The target, a DUF4177 domain-containing protein, had the sequence: MSMIPPERLARERMVSADAVRDGRIDLRVYPYRHLVVTARRGWGHSGFQPLLEAVEHLSNYGWELVNISSIGDGHELYAVIRRTA

The starting design, a helical minibinder of 78 residues, had the sequence: SVGELINDVFGLAEYLFKHAPELNEELTEIFRKYLRGEISMKELMRELLRAALRYFQEVGDEEGIRYARELQRRVEAA

The two are predicted to dock like this:
Amino acid sequence: MSMIPPERLARERMVSADAVRDGRIDLRVYPYRHLVVTARRGWGHSGFQPLLEAVEHLSNYGWELVNISSIGDGHELYAVIRRTA
Amino acid sequence: SVGELINDVFGLAEYLFKHAPELNEELTEIFRKYLRGEISMKELMRELLRAALRYFQEVGDEEGIRYARELQRRVEAA
């Protein structure tokens, strides 16, 4: 399992829903109030399926959904999330 | 199945985020209510479909109207 380096996460401020779902990130040392979670459509499912699973997981750790956007000709969803505290 | 219904409704939501960006704030708020535990998955689908139907009626998309209404029937039967 390949963890995303904390310094890369802090630099990019963006992570895939799959990385969240796979437990490949550690947000305890992430210093910013906002993070972007991305998701793509897969075989037989909307991008909302992995996106909501990831954001719902993170909501248990003090994150809330701010906004959702469709980007890349509708191929990708972006969710902006924010720390609640 | 309920899983297939949820996926179909989510596909429609994805379509709306792409083609009806003016709905973005409303649709995002519906998802926020679900994530806060204020509404159930069934209620989430109801609200998304209500927004979809209103949009399709406003733009005159007859196929969209029929599809949204079919999904509404499936949600209530589930």

The site on the target combined a helix bearing Phe48, Leu52, Val55 and Glu56, strand residues including Leu65 to Ser70 and Leu77, and loops carrying Arg41, Gly44 to Ser46, and Asp73 to His75. The binder's first helix laid Phe10, Ala13, Glu14 and Phe17 against target Phe48, while its second helix met the strand and helix of the target through Thr28, Phe31, Arg32 and Leu35. All structures and binding effects described here were computed, and none is an experimental finding. Each variant was built on, and compared with, the best design up to that point, termed the baseline.

T28R, in the second helix, was predicted to reduce affinity sharply compared with the baseline. Thr28 had rested against target Leu65 and Asn67 and hydrogen-bonded to the backbone of Ile68. Arginine kept that bond and added another to Asn67, but left Leu65, while binder Lys18 lost contact with target Gly74. A compact side chain may fit better against this strand, and threonine was retained.

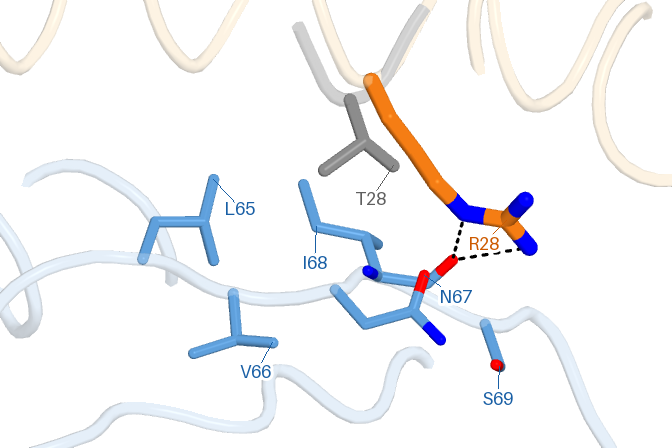
T28R beside target Leu65, Asn67 and Ile68, with the old side chain in gray, the new one in orange and target residues in blue. Only one of the repeated predictions is pictured each time, with dashes for its possible hydrogen bonds; the discussion ignores those that don't recur across predictions.

After E14M, in the first helix, the binder was modelled as holding the target far more loosely. Methionine kept glutamate's contact with target Phe48 and reached Leu77, but gave up the hydrogen bond to Ser46. Binder Asn7 also lost its bond to that serine's backbone. The added nonpolar contact apparently did not repay the polar losses, and the substitution was dropped.

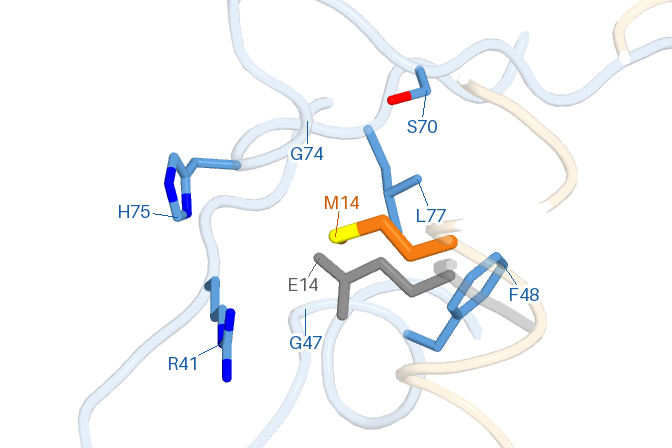
E14M among target Arg41, Phe48 and Leu77.

Introducing N7Y, N24L and T28Y together brought a steep decline in predicted binding. In the baseline, Asn7 had hydrogen-bonded to the target backbone at Gly44 and Ser46, Thr28 had done so at Ile68, and Asn24 had only grazed the strand. The variant could not be placed reliably on the target, so no single cause could be identified, and it was set aside.

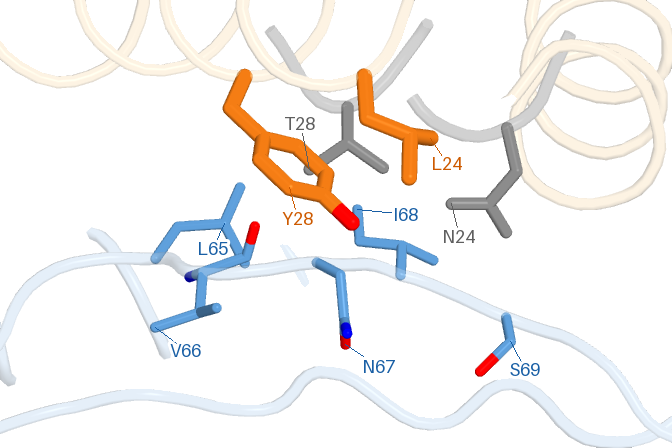
T28Y and N24L along the target strand from Leu65 to Ser69.

Next came F10Y, F31I and V75I, and predicted affinity improved. Tyr10 kept the ring contacts with target Phe48, Gln49 and Leu52, though the position's backbone hydrogen bond to Ser46 disappeared. Ile31 stayed on target Phe48 and exchanged Leu52 and Ile68 for Leu65. Binder position 75, in the fourth helix, made no stable contact before or after. Elsewhere, binder Tyr34 gained packing and a hydrogen bond with target Glu56, while binder Asn7 lost its hold on the target loop. The smaller residue at 31 may have let the second helix settle differently, but no substitution was isolated. All three entered the baseline.

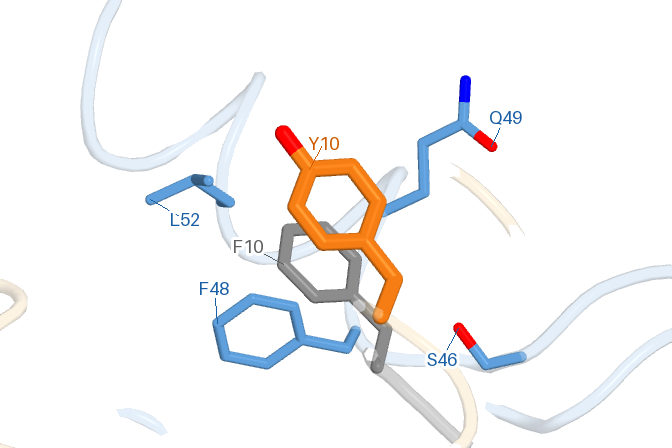
F10Y with target Ser46, Phe48, Gln49 and Leu52.

The combination of Y10L, N24L and Y34R was predicted to lower affinity greatly relative to this new baseline. It removed both binder tyrosines that lay against target Leu52, along with Asn24, which by then hydrogen-bonded to the backbone of target Ile68. No dependable model of the complex emerged to separate these losses, and the baseline stood.

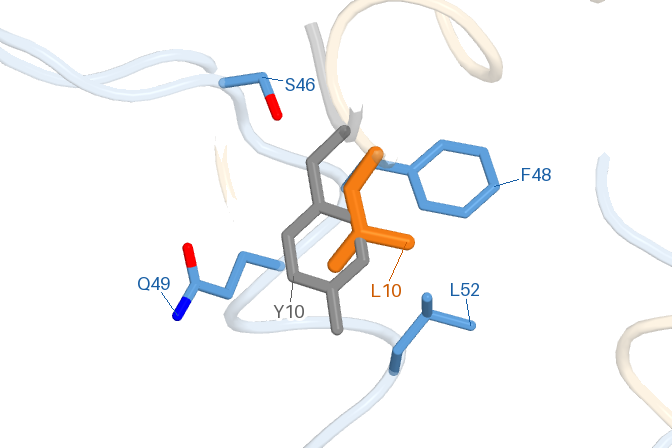
Y10L, one of this variant's substitutions, near target Phe48, Gln49 and Leu52.

With F17S alone, the binder was expected to grip the target much more weakly. Phe17 had extended from the first helix to target Phe48, Ile68 and Leu77, a nonpolar patch that a small, polar serine is poorly suited to cover. The variant's bound position was uncertain, but the result suggested that this coverage mattered, and phenylalanine stayed.

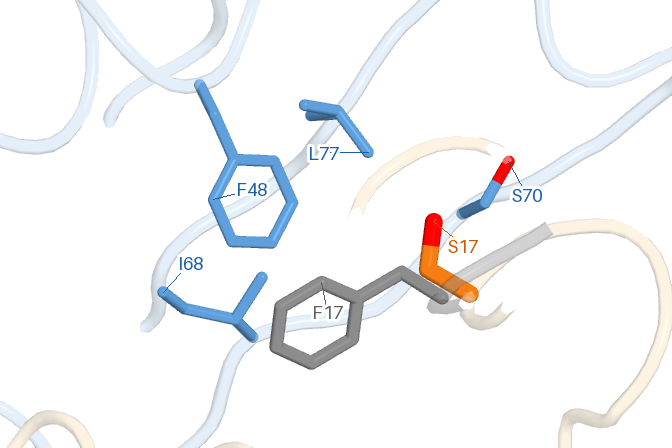
F17S facing target Phe48, Ile68 and Leu77.

Combining A13Q, E14K and R32L produced a large fall in computed binding, and none was kept. In the baseline, Ala13 had touched target Phe48, Glu14 had formed a salt bridge with target Arg41, and Arg32 had bonded to the backbone of target Val66. Lysine at 14 would put positive charge near Arg41, a plausible penalty, although the variant yielded no trustworthy bound structure in which to check it.

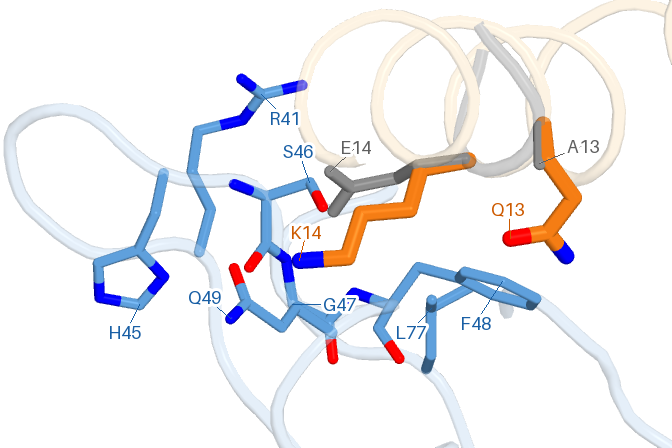
E14K and A13Q near target Arg41, Ser46 and Phe48, with the variant superimposed on the earlier design's pose.

For R32E, in the second helix, predicted affinity was much worse. Arg32 had lain along target Leu65 and hydrogen-bonded to the backbone of Val66. Glutamate still touched Leu65 and bonded to its backbone instead, but brought a negative charge close to target Glu64. Repulsion between the two carboxylates was a likely cost, and arginine was retained.

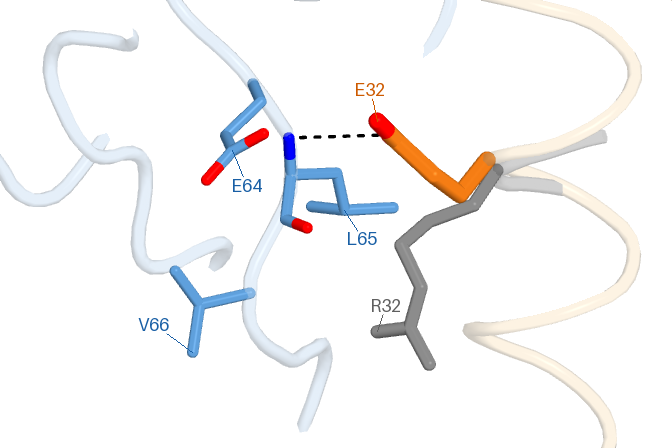
R32E beside target Glu64, Leu65 and Val66.

Together, N7Q, R32L and L35W were predicted to weaken affinity severely. Asn7 had been only marginally engaged in the baseline, whereas Leu35 had nestled against target Val55, Glu56 and Leu65. Tryptophan may have been too bulky there, and a leucine side chain at 32 could not bond to the target backbone. With the variant's placement unresolved, both explanations remained tentative, and the baseline was unchanged.

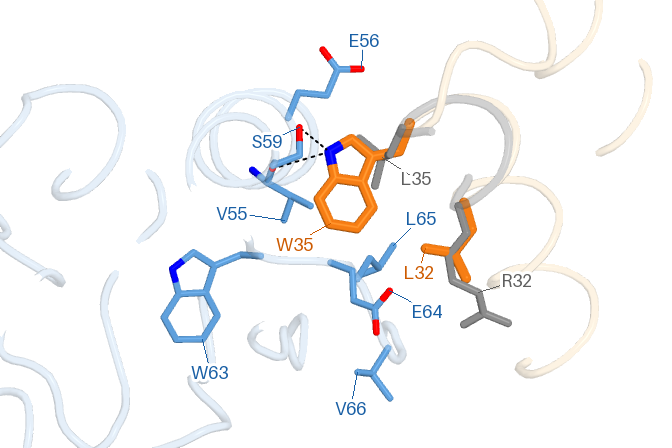
L35W and R32L with target Val55, Glu56, Leu65 and Val66.

After A13V, the binder was predicted to hold the target more tightly than the baseline did. Like alanine, valine at this first-helix position contacted only target Phe48, and its additional methyl groups probably filled the space beside the ring more completely. The gain came despite the loss of the hydrogen bond from binder Asn24 to the backbone of target Ile68. Val13 was carried forward.

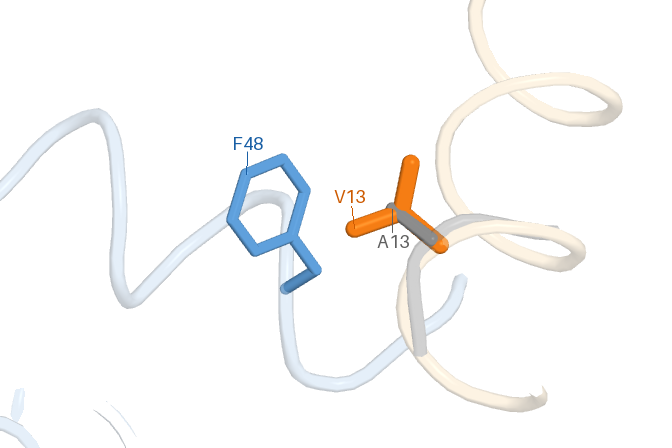
A13V next to target Phe48.

Introducing G3D gave essentially no shift in predicted binding. Neither glycine nor aspartate, near the start of the first helix, made lasting contact with the target, which presumably left the new charge with little to act on. The baseline kept glycine.

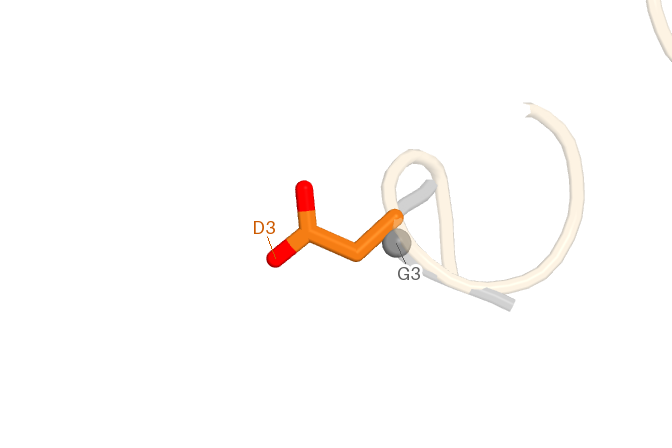
G3D on the binder, with no target residue near enough to be drawn.

L35F followed, and computed affinity worsened greatly. Phenylalanine retained leucine's contacts with target Val55, Glu56 and Leu65 and also reached Leu52, while binder Tyr34 lost its own contact with Leu52. The larger ring may have competed with its neighbour for the same surface. Leucine remained in place.

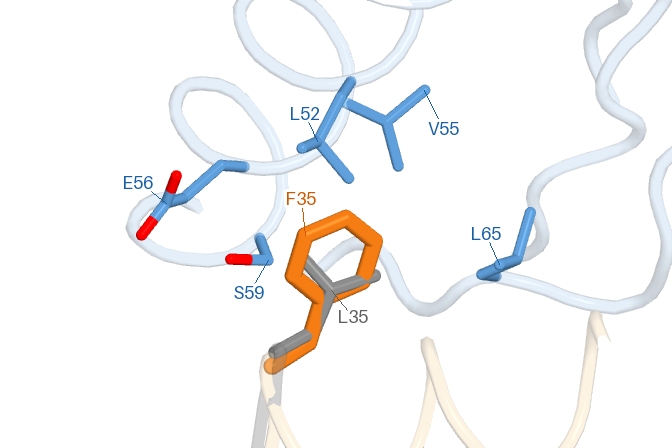
L35F among target Leu52, Val55, Glu56 and Leu65.

The variant carrying F17S, N24H and L35V was predicted to have far lower affinity than the baseline. It again removed the ring covering target Phe48, Ile68 and Leu77, while altering the lightly engaged binder Asn24 and shortening the side chain facing target Val55. No reliable bound arrangement was found, and the variant was discarded. F17S had been damaging alone and might have sufficed, so little could be concluded about its companions.

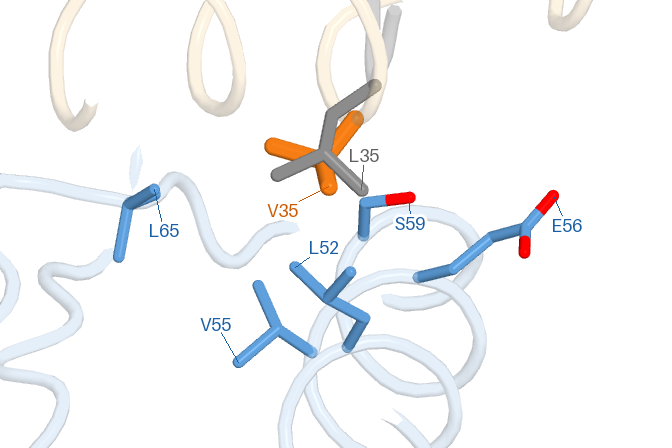
L35V with target Leu52, Val55, Glu56 and Leu65.

Following E14D, K18I and R32D, the modelled hold on the target was much looser. Asp14 preserved the salt bridge with target Arg41 but no longer reached Leu77, and Ile18 touched target Gly74 as lysine had. Asp32 lost arginine's hydrogen bonds to the backbone of target Leu65 and Val66 and only brushed Leu65. This echoed R32E, although the contributions could not be separated. Binder Asn24 regained its bond to target Ile68, but the variant was not adopted.

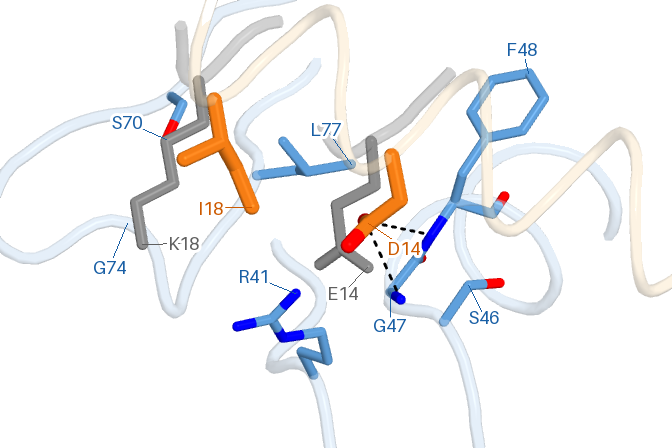
E14D and K18I near target Arg41, Ser46, Gly74 and Leu77.

Introducing Y10L by itself led to a pronounced decline in predicted binding. Tyr10 had spanned Phe48, Gln49 and Leu52 on the target helix, and the leucine variant could not be positioned with confidence. Since phenylalanine and tyrosine had both covered these residues, a broad aromatic ring seemed to matter beyond hydrophobicity alone. Tyrosine was kept.

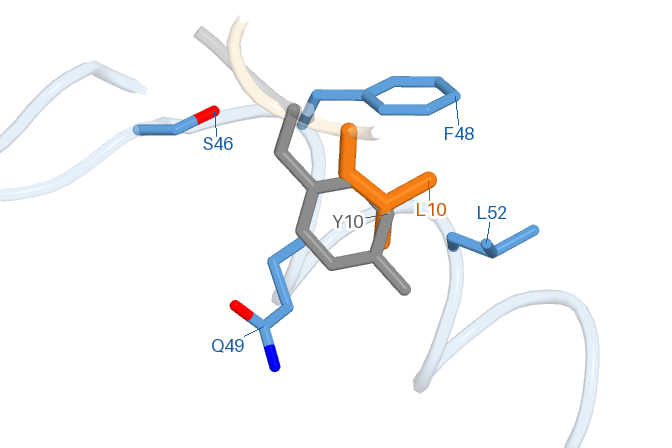
Y10L opposite target Ser46, Phe48, Gln49 and Leu52.

With I31W, expected affinity was far poorer. Isoleucine had contacted target Phe48 and Leu65, whereas tryptophan met Phe48, Leu52 and Ile68, as the original phenylalanine had. Binder Asn7 and Glu14 recovered hydrogen bonds to target Ser46, but Glu14 lost target Gly47 and Leu77, and binder Tyr34 lost target Leu52. The bulky ring appeared to shift the seating of both helices, and isoleucine was retained.

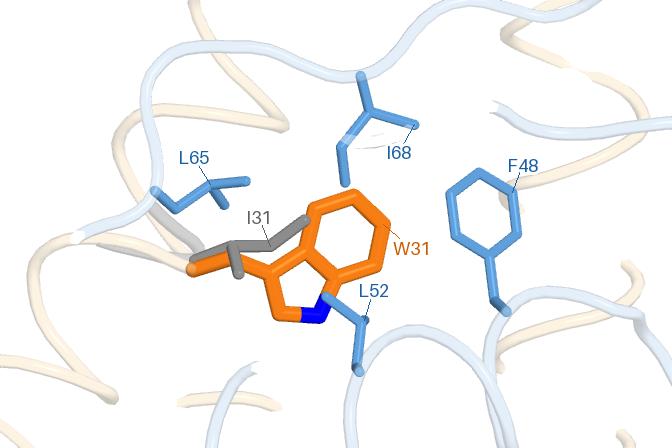
I31W among target Phe48, Leu52, Leu65 and Ile68.

G11Q, in the first helix, was predicted to leave affinity about where it was. Glycine had scarcely reached target Ser46, whereas glutamine rested against it and hydrogen-bonded to target Arg41. Binder Asn24 also regained its bond to target Ile68. The contacts did not explain the absence of a gain, though ordering a flexible polar side chain carries a cost. Glutamine was not adopted.

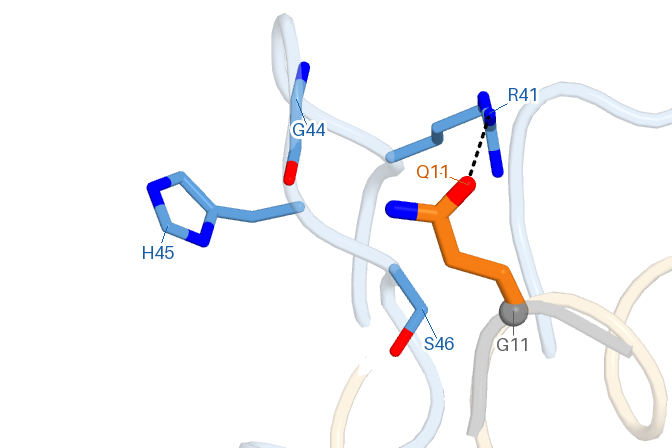
G11Q beside target Arg41, Gly44, His45 and Ser46.

After V13S, the binder was computed to hold the target far less tightly. Serine still touched target Phe48, but offered the ring a small polar group in place of valine's hydrocarbon surface, and binder Leu35 lost contact with target Val55. Together with A13V, this pointed to a preference for modest nonpolar bulk at position 13. Valine stayed.

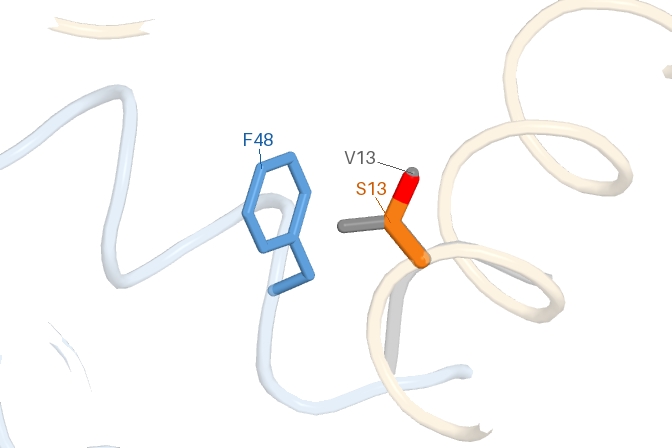
V13S next to target Phe48.

Introducing G11Y, L44M and A68V gave an improvement in predicted binding. Where glycine had hardly met the target, Tyr11 lay against target Arg41, His45 and Ser46 and hydrogen-bonded to the His45 backbone. Binder Asn7 regained its bond to the backbone of target Gly44, and binder Glu14 added packing against Arg41. Met44, in the binder's third helix, only skimmed target Leu52, as leucine had, and position 68, in its fourth, still made no stable contact. Tyr11 showed the clearest interfacial change, but was not tested alone, so the gain belonged to the set. All three were kept.

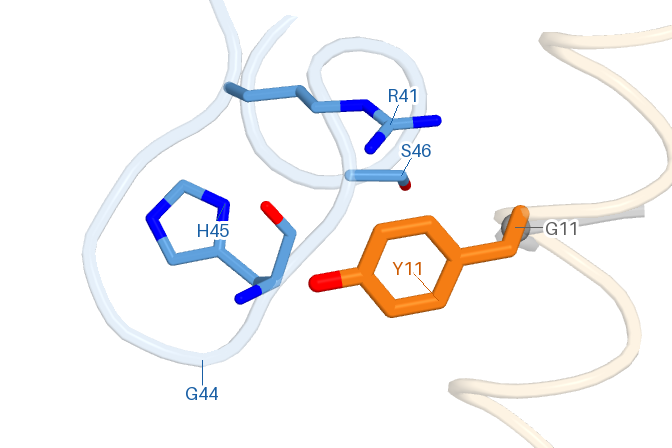
G11Y beside target Arg41, Gly44, His45 and Ser46.

This variant was the best design overall. It carried F10Y, G11Y, A13V, F31I, L44M, A68V and V75I, had a confidently modelled interface, and was predicted to bind far better than the starting design. Its sequence was: SVGELINDVYYLVEYLFKHAPELNEELTEIIRKYLRGEISMKEMMRELLRAALRYFQEVGDEEGIRYVRELQRRIEAA

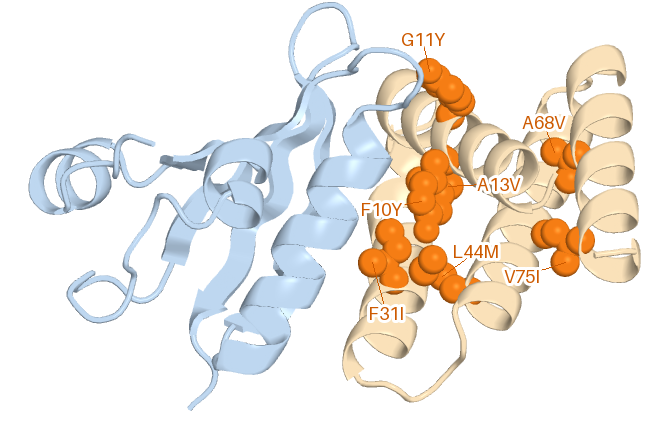
The whole final complex, with the target in pale blue, the binder in pale orange and side chains that differ from the start as orange spheres.

Taken together, the predictions favored a binder that enclosed target Phe48 and its nonpolar neighbours with side chains of well-matched size. On the binder's first helix, this meant aromatic rings at positions 10 and 17 and a small hydrophobic residue, best valine among those tried, at 13. On the second, it meant the aliphatic Ile31 and Leu35 and a compact Thr28 against the target strand. Polar contacts bordered this core: binder Glu14 paired with target Arg41, binder Arg32 bonded to the backbone of target Val66, and binder Tyr34 bonded to target Glu56. Tyr11 extended the binder's reach over the loop around target His45, although its support came only from a combined variant.

The predictions disfavored removing the ring at binder position 10 or 17, placing serine at 13, exchanging the acid at 14 for methionine, or bringing negative charge to 32, near target Glu64. They also disfavored arginine at 28, tryptophan at 31 and phenylalanine at 35, each a larger side chain that made new contacts while costing existing ones.